Mutating a nanobody against a bacterial DUF1858 domain-containing protein

Target, a bacterial DUF1858 domain-containing protein: MTSSGTVVHLQSKAMDRTGITREQLETMRIKDLLDAFPETAAVLYNHFGASCFGCPAVQKERLETGVLVHQADADHFYRDVMEEIQSVRTEKLD

Starting nanobody, numbered sequentially rather than by an antibody scheme: DVQLQASGGGSVQAGGSLRLSCVASQNLTSLPSLGWYRQVPGSQRERVALIFMGNTDYAGSVEGRFTISRDNAKNSIYLQMNNLKPEDSAVYYCRAYKNRPYWGQGTQVTVSS

Predicted starting complex, target first:
């Protein structure tokens, strides 16, 4: 995530692109990921379990925190997220 | 692994309705994410409707007109498409995500004005 004072604008722009990076994903909140890319819900379920969907406080956590808390494999988790965003997202990201 | 067979496409005049069906080769309860996508020639595939753990999500262009549903006994999901518009013309694909995405074969929907 690039930052020069208005982080929200940079995150919004970056999330609309097919080239979203792991570094950008790491600082996103679970809720923000699901709002922008609802198709990633199954990836979160596979790696974090069902608990991240039933608790609003958990949904405010960053993805990197979720990876640690749920003892997920970071490399596989972010690969799966990026593949899901890129393989099915088209017109909405441009 | 997961085989999906979509059907129910066809031609209809604007304002009409169609219902798409998709049969899965596995029990739907083992498939956490199920959905419908569509593709117009020359464009990439777009999400139309998604079911995940009983929650539904729709593309804004179809919200209020399309309804996704499931029937676990028949291992099927459906897309009820009402008030169809010419811009809804596309090949529609059903999709499941388990540990990776699985796609059905497309079914053509053509809406004439």
């Amino acid at each position: 995530m690039t930052s020069s004072g208005t982080v929200v604008h940079l995150q919004s722009k970056a999330m609309d692109r097919t080239g979203i990076t792991r570094e950008q994903l790491e600082t996103m909140r679970i809720k923000d990921l699901l709002d922008a890319f609802p198709e990633t819900a199954a990836v979160l379920y596979n790696h974090f379990g069902a608990s991240c969907f039933g608790c609003p406080a958990v949904q405010k956590e960053r993805l990197e925190t979720g990876v640690l808390v749920h003892q997920a494999d970071a490399d596989h988790f972010y690969r799966d997220v990026m593949e899901e965003i890129q393989s099915v997202r088209t017109e909405k990201l441009d | 692994d997961v085989q999906l067979q979509a059907s129910g496409g066809g031609s209809v005049q604007a304002g009409g309705s169609l219902r798409l069906s998709c049969v899965a080769s596995q029990n739907l309860t083992s498939l956490p994410s199920l959905g419908w996508y569509r593709q117009v020639p020359g464009s990439q595939r777009e999400r139309v409707a998604l079911i995940f753990m009983g929650n539904t999500d729709y593309a804004g262009s179809v919200e209020g007109r399309f309804t996704i549903s499931r029937d676990n006994a028949k291992n099927s999901i459906y897309l009820q498409m009402n008030n169809l518009k010419p811009e809804d013309s596309a090949v529609y694909y059903c999709r499941a995500y388990k540990n990776r995405p699985y796609w059905g074969q497309g079914t053509q929907v053509t809406v004439s004005s």

All structures and binding effects were computational predictions, not experimental measurements.

Mutant 1. When the binder was mutated from P to F at position 32, in CDR1, it was predicted to bind less strongly than the starting design, which remained the template (the best design so far). Binder P32 had rested against target Y45. Phenylalanine can pair well with another aromatic ring, but it is bulkier than proline and leaves the backbone freer. The mutant could not be placed reliably on the target, so it was unclear which difference mattered.

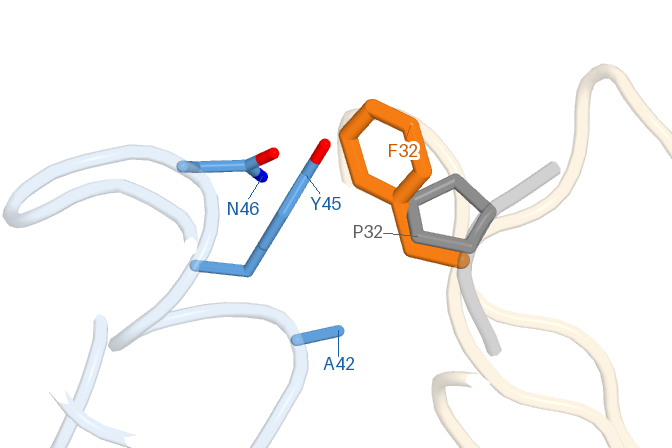
P to F at position 32, with the old side chain in gray, the new one in orange and target A42, Y45 and N46 in blue. Only one of the repeated predictions is pictured each time, with dashes for its possible hydrogen bonds; the description keeps to bonds found in a majority of the models.

Mutant 2. With P to Q at position 32 and Y to I at position 97, the predicted affinity came out behind the template's, and both mutations were dropped. The proline had met target Y45, while the CDR3 tyrosine had bridged two helical stretches of the target, touching A42 and V43 on one and E84 on the other. Isoleucine may have been too short to span them, but with no dependable model of the complex and two simultaneous changes, neither mutation could be blamed alone.

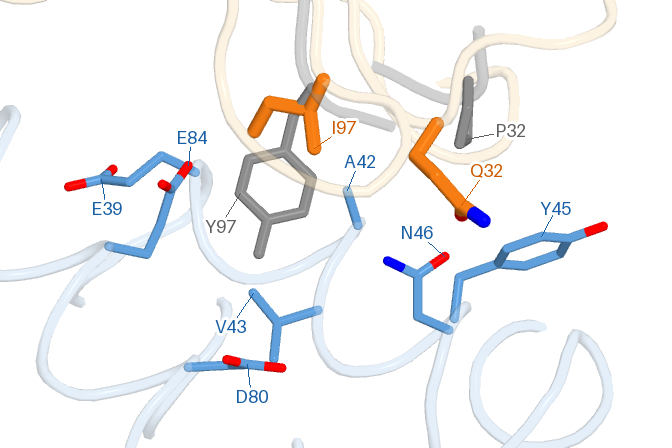
P to Q at position 32 and Y to I at position 97, overlaid on the template's pose, with target E39, A42, V43, Y45, N46, D80 and E84.

Mutant 3. Changing K to N at position 98, in CDR3, seemed in the prediction to weaken binding, and the template was kept. Binder K98 had formed a hydrogen bond to target N46 through its backbone, which asparagine could in principle also do. No trustworthy arrangement emerged for the mutant, and the old contact did not explain the loss.

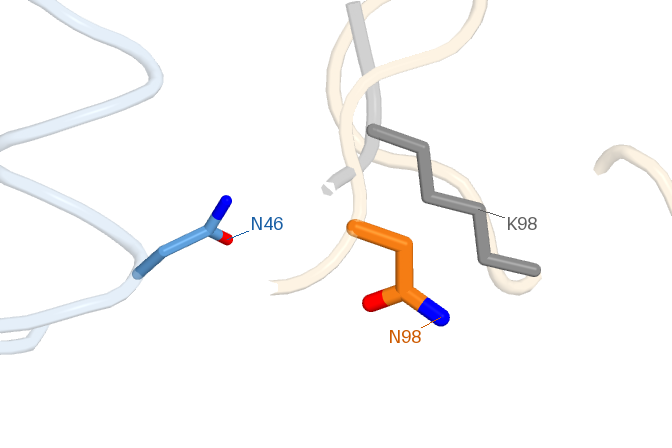
K to N at position 98, with target N46.

Mutant 4. Judged against the template, the mutant with Y to D at position 97 had a looser predicted hold and was discarded. Its position on the target was uncertain. Aspartate removed the ring that had lain against target A42, V43 and E84, and could have brought a negative charge close to that glutamate. Together with the isoleucine mutant, this suggested that the site preferred a broad aromatic side chain.

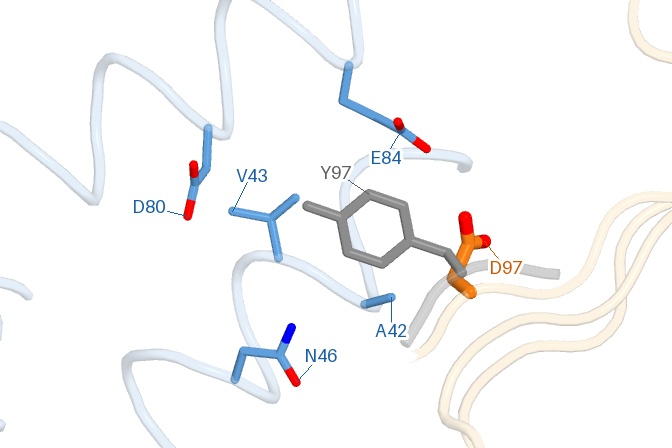
Y to D at position 97, overlaid on the template's pose, with target A42, V43, N46, D80 and E84.

Mutant 5. For L to N at position 50, in CDR2, the computed verdict was an improved binder, and it became the template. The leucine had leaned on target P38, whereas the asparagine had no lasting partner, and the nanobody shifted. Binder R47 lost its salt bridge to target E39, binder D57 left target P38, and the backbone of binder K98 released target N46. In exchange, framework Q44 formed a hydrogen bond to the backbone of target Q86, while binder R45 and E46 engaged target R89, through a bond between backbones and a salt bridge respectively. The gain probably came from this repositioning.

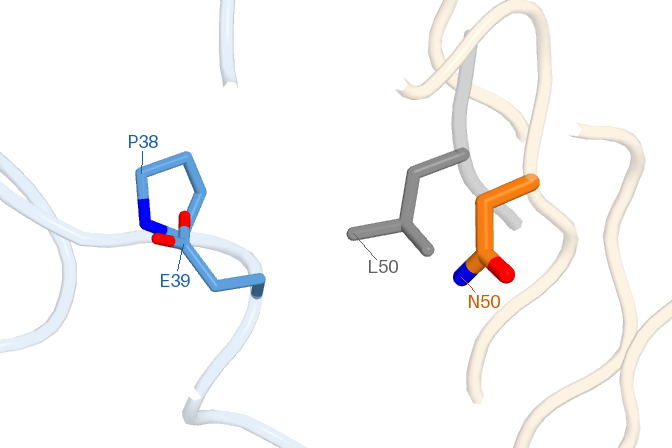
L to N at position 50, with target P38 and E39.

Mutant 6. When the N50 template was mutated from P to F at position 32, it was predicted to bind far less strongly, so the proline stayed. Binder P32 had still been lying against target Y45, and the mutant yielded no credible complex in which to trace new contacts. In this background, as in the starting one, phenylalanine alone was poorly tolerated.

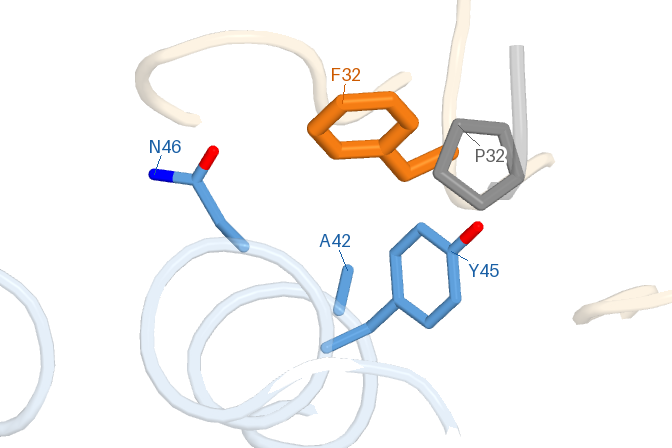
P to F at position 32, with target A42, Y45 and N46.

Mutant 7. With R to H at position 95, in CDR3, the predicted affinity came out far ahead, and this mutant became the template. The arginine's salt bridge to target E84 gave way to a hydrogen bond from histidine, and the binder moved again. The recently acquired contacts of binder Q44, R45 and E46 with target Q86 and R89 disappeared. Instead, framework Q39 reached the target's terminal loop, forming hydrogen bonds to the backbone of T90 and E91 and resting against L93. The shorter side chain plausibly kept target E84 partnered while letting the framework settle more favorably.

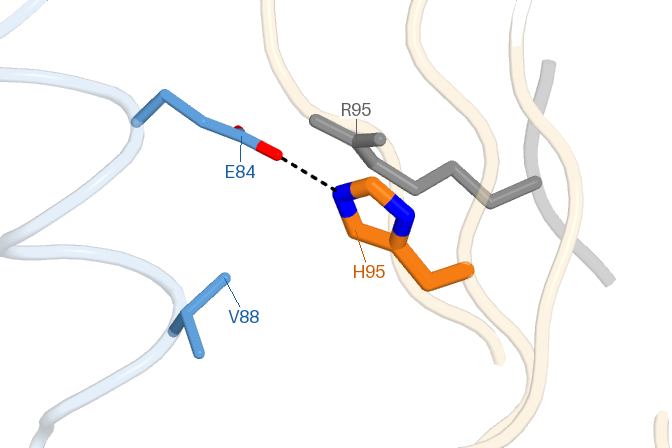
R to H at position 95, with target E84 and V88.

Mutant 8. Judged against the template, the mutant combining P to F at position 32 with K to L at position 98 had a firmer predicted hold, and both mutations were carried forward. Binder P32 had by now only grazed target A42, Y45 and N46, whereas F32 sat against Y45 and N46. The backbone hydrogen bond from binder K98 to target N46, present again in the template, dwindled to a faint touch from L98. The shift that accompanied H95 may have made room for the ring, or L98 may have helped accommodate it. Neither mutation was tested alone on this template, so the credit belonged to the pair.

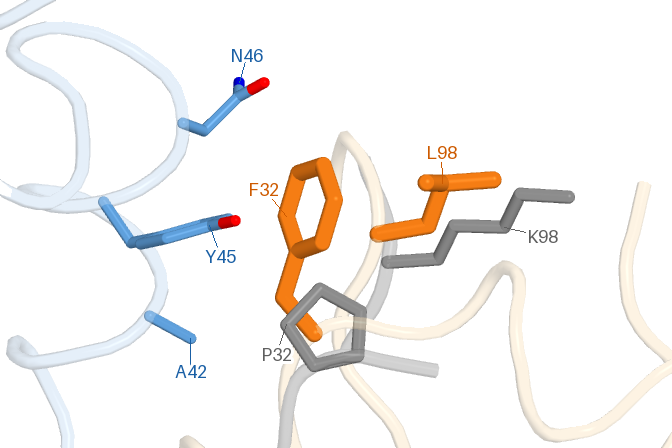
P to F at position 32 and K to L at position 98, with target A42, Y45 and N46.

Mutant 9. The mutant with L to F at position 31, in CDR1, seemed in the prediction to bind about as strongly as the template, which was retained. Neither side chain made a persistent contact with the target, so the added hydrophobic surface presumably had nothing to cover.

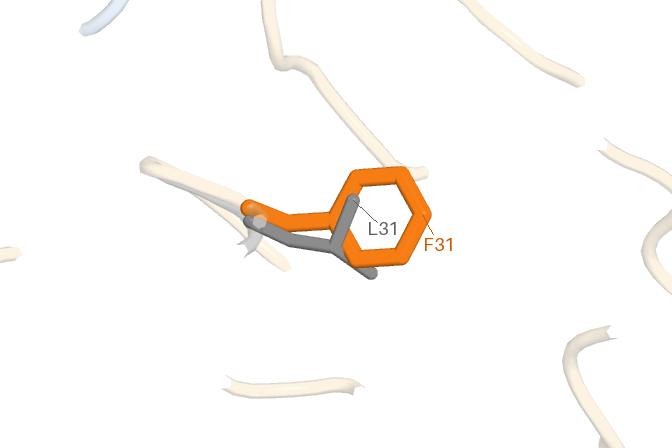
L to F at position 31, with no target residue near enough to be drawn.

Mutant 10. For F to Y at position 32, the computed verdict was an equivalent binder, and F32 stayed. Both rings lay against target Y45 and N46. The shared aromatic ring appeared to do the work, with the added hydroxyl tolerated but offering no evident advantage.

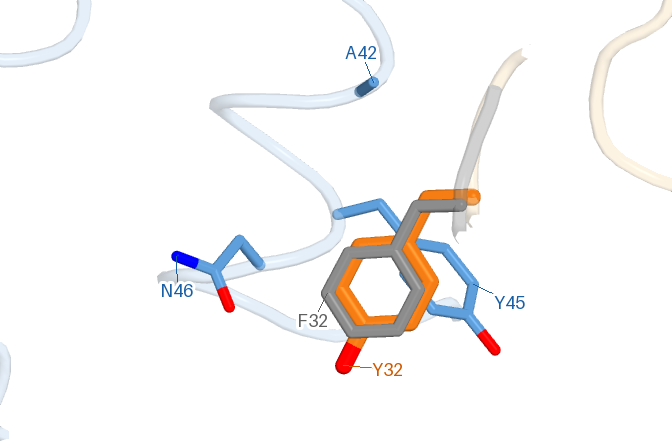
F to Y at position 32, with target A42, Y45 and N46.

Mutant 11. When the binder was mutated from N to V at position 99, in CDR3, it was predicted to bind far less strongly, and the template was unchanged. Both residues merely brushed target N46 and D80, so the contacts did not account for the drop. Asparagine can adopt turn conformations that beta-branched valine disfavors, which made an effect on loop shape one possibility.

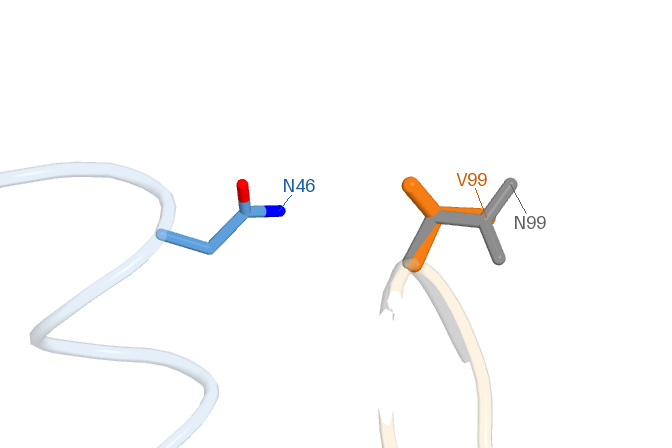
N to V at position 99, with target N46.

Mutant 12. With M to Y at position 53, in CDR2, the predicted affinity fell behind the template's, and the methionine was kept. It had touched both Y45 and F53 of the target, but tyrosine reached only Y45. Binder F32 also lost its packing against target Y45 and N46. New contacts from binder L31 to target Y45, binder R47 to target P38 and the binder's L98 backbone to target N46 apparently did not compensate. Flexible methionine probably fitted this aromatic patch better than a rigid ring did.

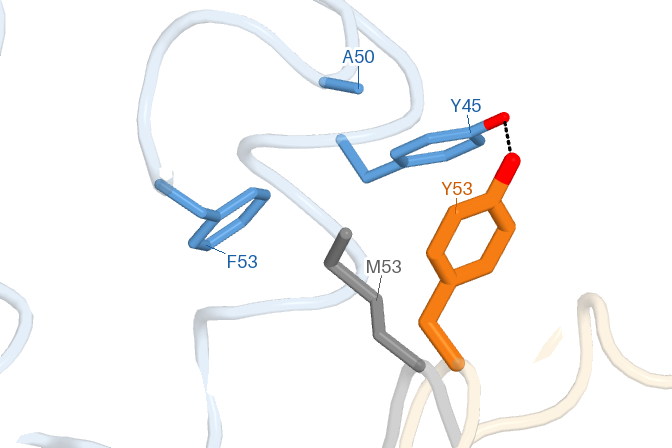
M to Y at position 53, with target Y45, A50 and F53.

Mutant 13. Changing N to S at position 99 seemed in the prediction to weaken binding, so N99 remained. Serine, like asparagine, only skimmed target N46 and D80. Elsewhere, binder F32 came away from target Y45 and N46, and binder F52 from target F53, although binder R47 met target P38 and the binder's L98 backbone bonded to target N46. Since a small polar replacement and a hydrophobic one had both fared worse, asparagine may have helped organize the binding loops.

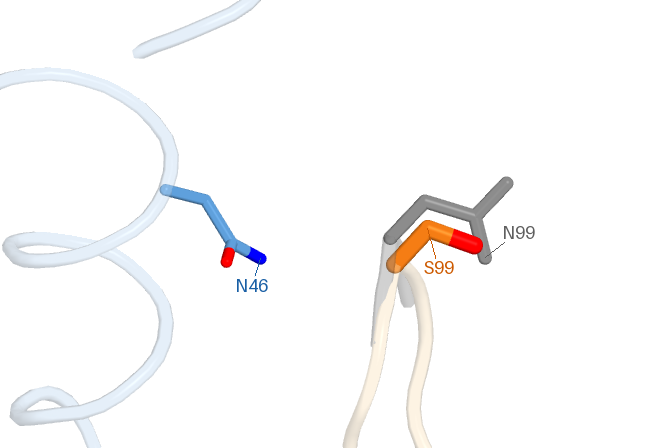
N to S at position 99, with target N46.

Mutant 14. Judged against the template, the mutant with H to R at position 95 had a far looser predicted hold and was rejected. Arginine restored the salt bridge to target E84 in place of histidine's hydrogen bond, but the nanobody adopted a different orientation. This reversal agreed with mutant 7 and suggested that fitting the space beside target E84 mattered more than matching its charge.

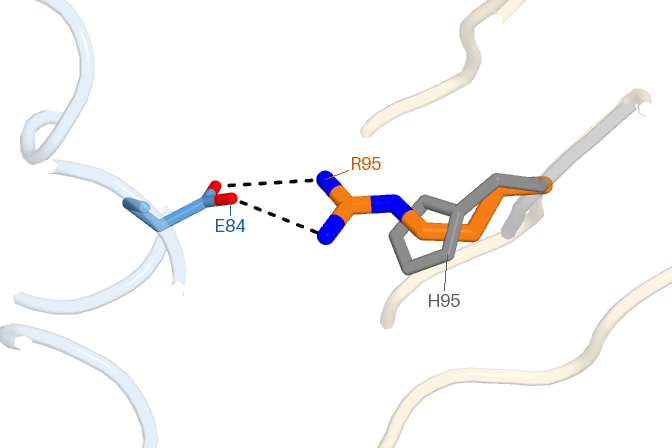
H to R at position 95, with the old binder overlaid on the new pose and target E84 shown.

Mutant 15. For F to S at position 32, the computed verdict was an impaired binder, and the template stood. Serine formed a hydrogen bond to target N46, as did the backbone of binder L98, but the ring's packing on target Y45 and N46 was gone. Since tyrosine had been tolerated, aromatic surface appeared to be worth more here than added polar bonds, at least in this template.

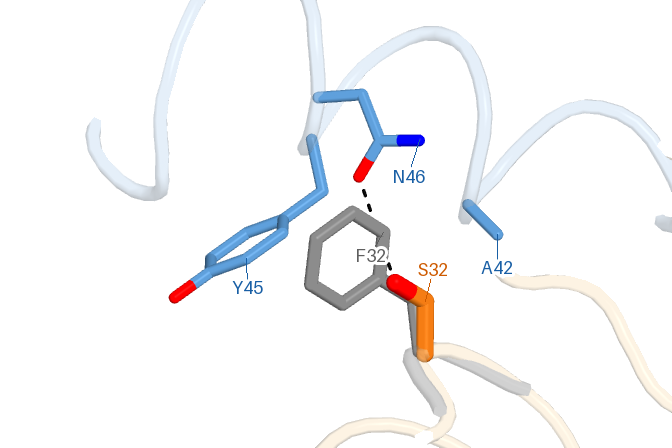
F to S at position 32, with target A42, Y45 and N46.

Mutant 16. When CDR3 was mutated from R to N at position 100 and from P to H at position 101, the binder was predicted to bind far less strongly, and neither mutation was kept. Binder R100 had made only glancing contact with target E83, while binder P101 had nestled against target E83 and S87. No reliable complex was obtained for the mutant. Losing a positive charge near an acidic surface, or losing proline's packing and rigidity, could each have contributed, but the effects could not be separated.

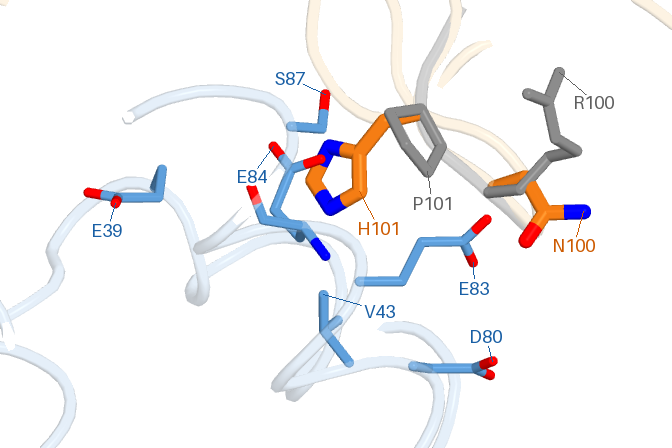
R to N at position 100 and P to H at position 101, overlaid on the template's pose, with target E39, V43, D80, E83, E84 and S87.

The best design overall was mutant 8, which carried P to F at position 32, L to N at position 50, R to H at position 95 and K to L at position 98. It was predicted to bind far more strongly than the starting nanobody, and its interface was modelled with confidence.

Final sequence: DVQLQASGGGSVQAGGSLRLSCVASQNLTSLFSLGWYRQVPGSQRERVANIFMGNTDYAGSVEGRFTISRDNAKNSIYLQMNNLKPEDSAVYYCHAYLNRPYWGQGTQVTVSS

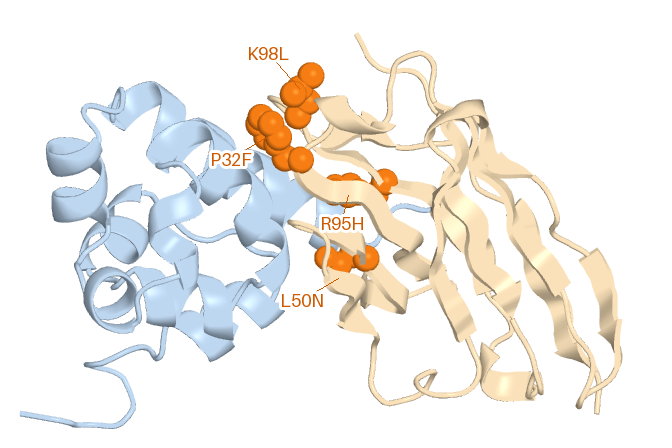
The whole final complex, with the target in pale blue, the binder in pale orange and the side chains that differ from the start as orange spheres.

The predictions favored a binder that covered the target's helical patch from A41 to F53 with aromatic and flexible hydrophobic side chains. Binder F52 lay over target A41, A42, Y45 and F53, with binder M53 alongside. Phenylalanine or tyrosine at position 32 covered target Y45 and N46, although a ring was favored only in the background containing H95 and L98. Binder Y97 linked this patch to target E84, where histidine at position 95 was strongly preferred to arginine, and binder P101 met target E83 and S87.

The favored design also relied on its framework. Binder Y37 and W103 covered target V88, with W103 also bonding to target S87. Binder Q39, Q44, R45 and Y93 offered hydrogen bonds to the target backbone between S87 and D94, and binder P41 touched target L93, though none of these positions was tested by mutation. Asparagine was preferred at binder positions 50 and 99 despite making little direct contact. The changes to avoid, according to the predictions, were arginine at 95, aspartate at 97, tyrosine at 53, serine at 32, valine or serine at 99, asparagine at 98 in the starting background, and the combination of asparagine at 100 with histidine at 101.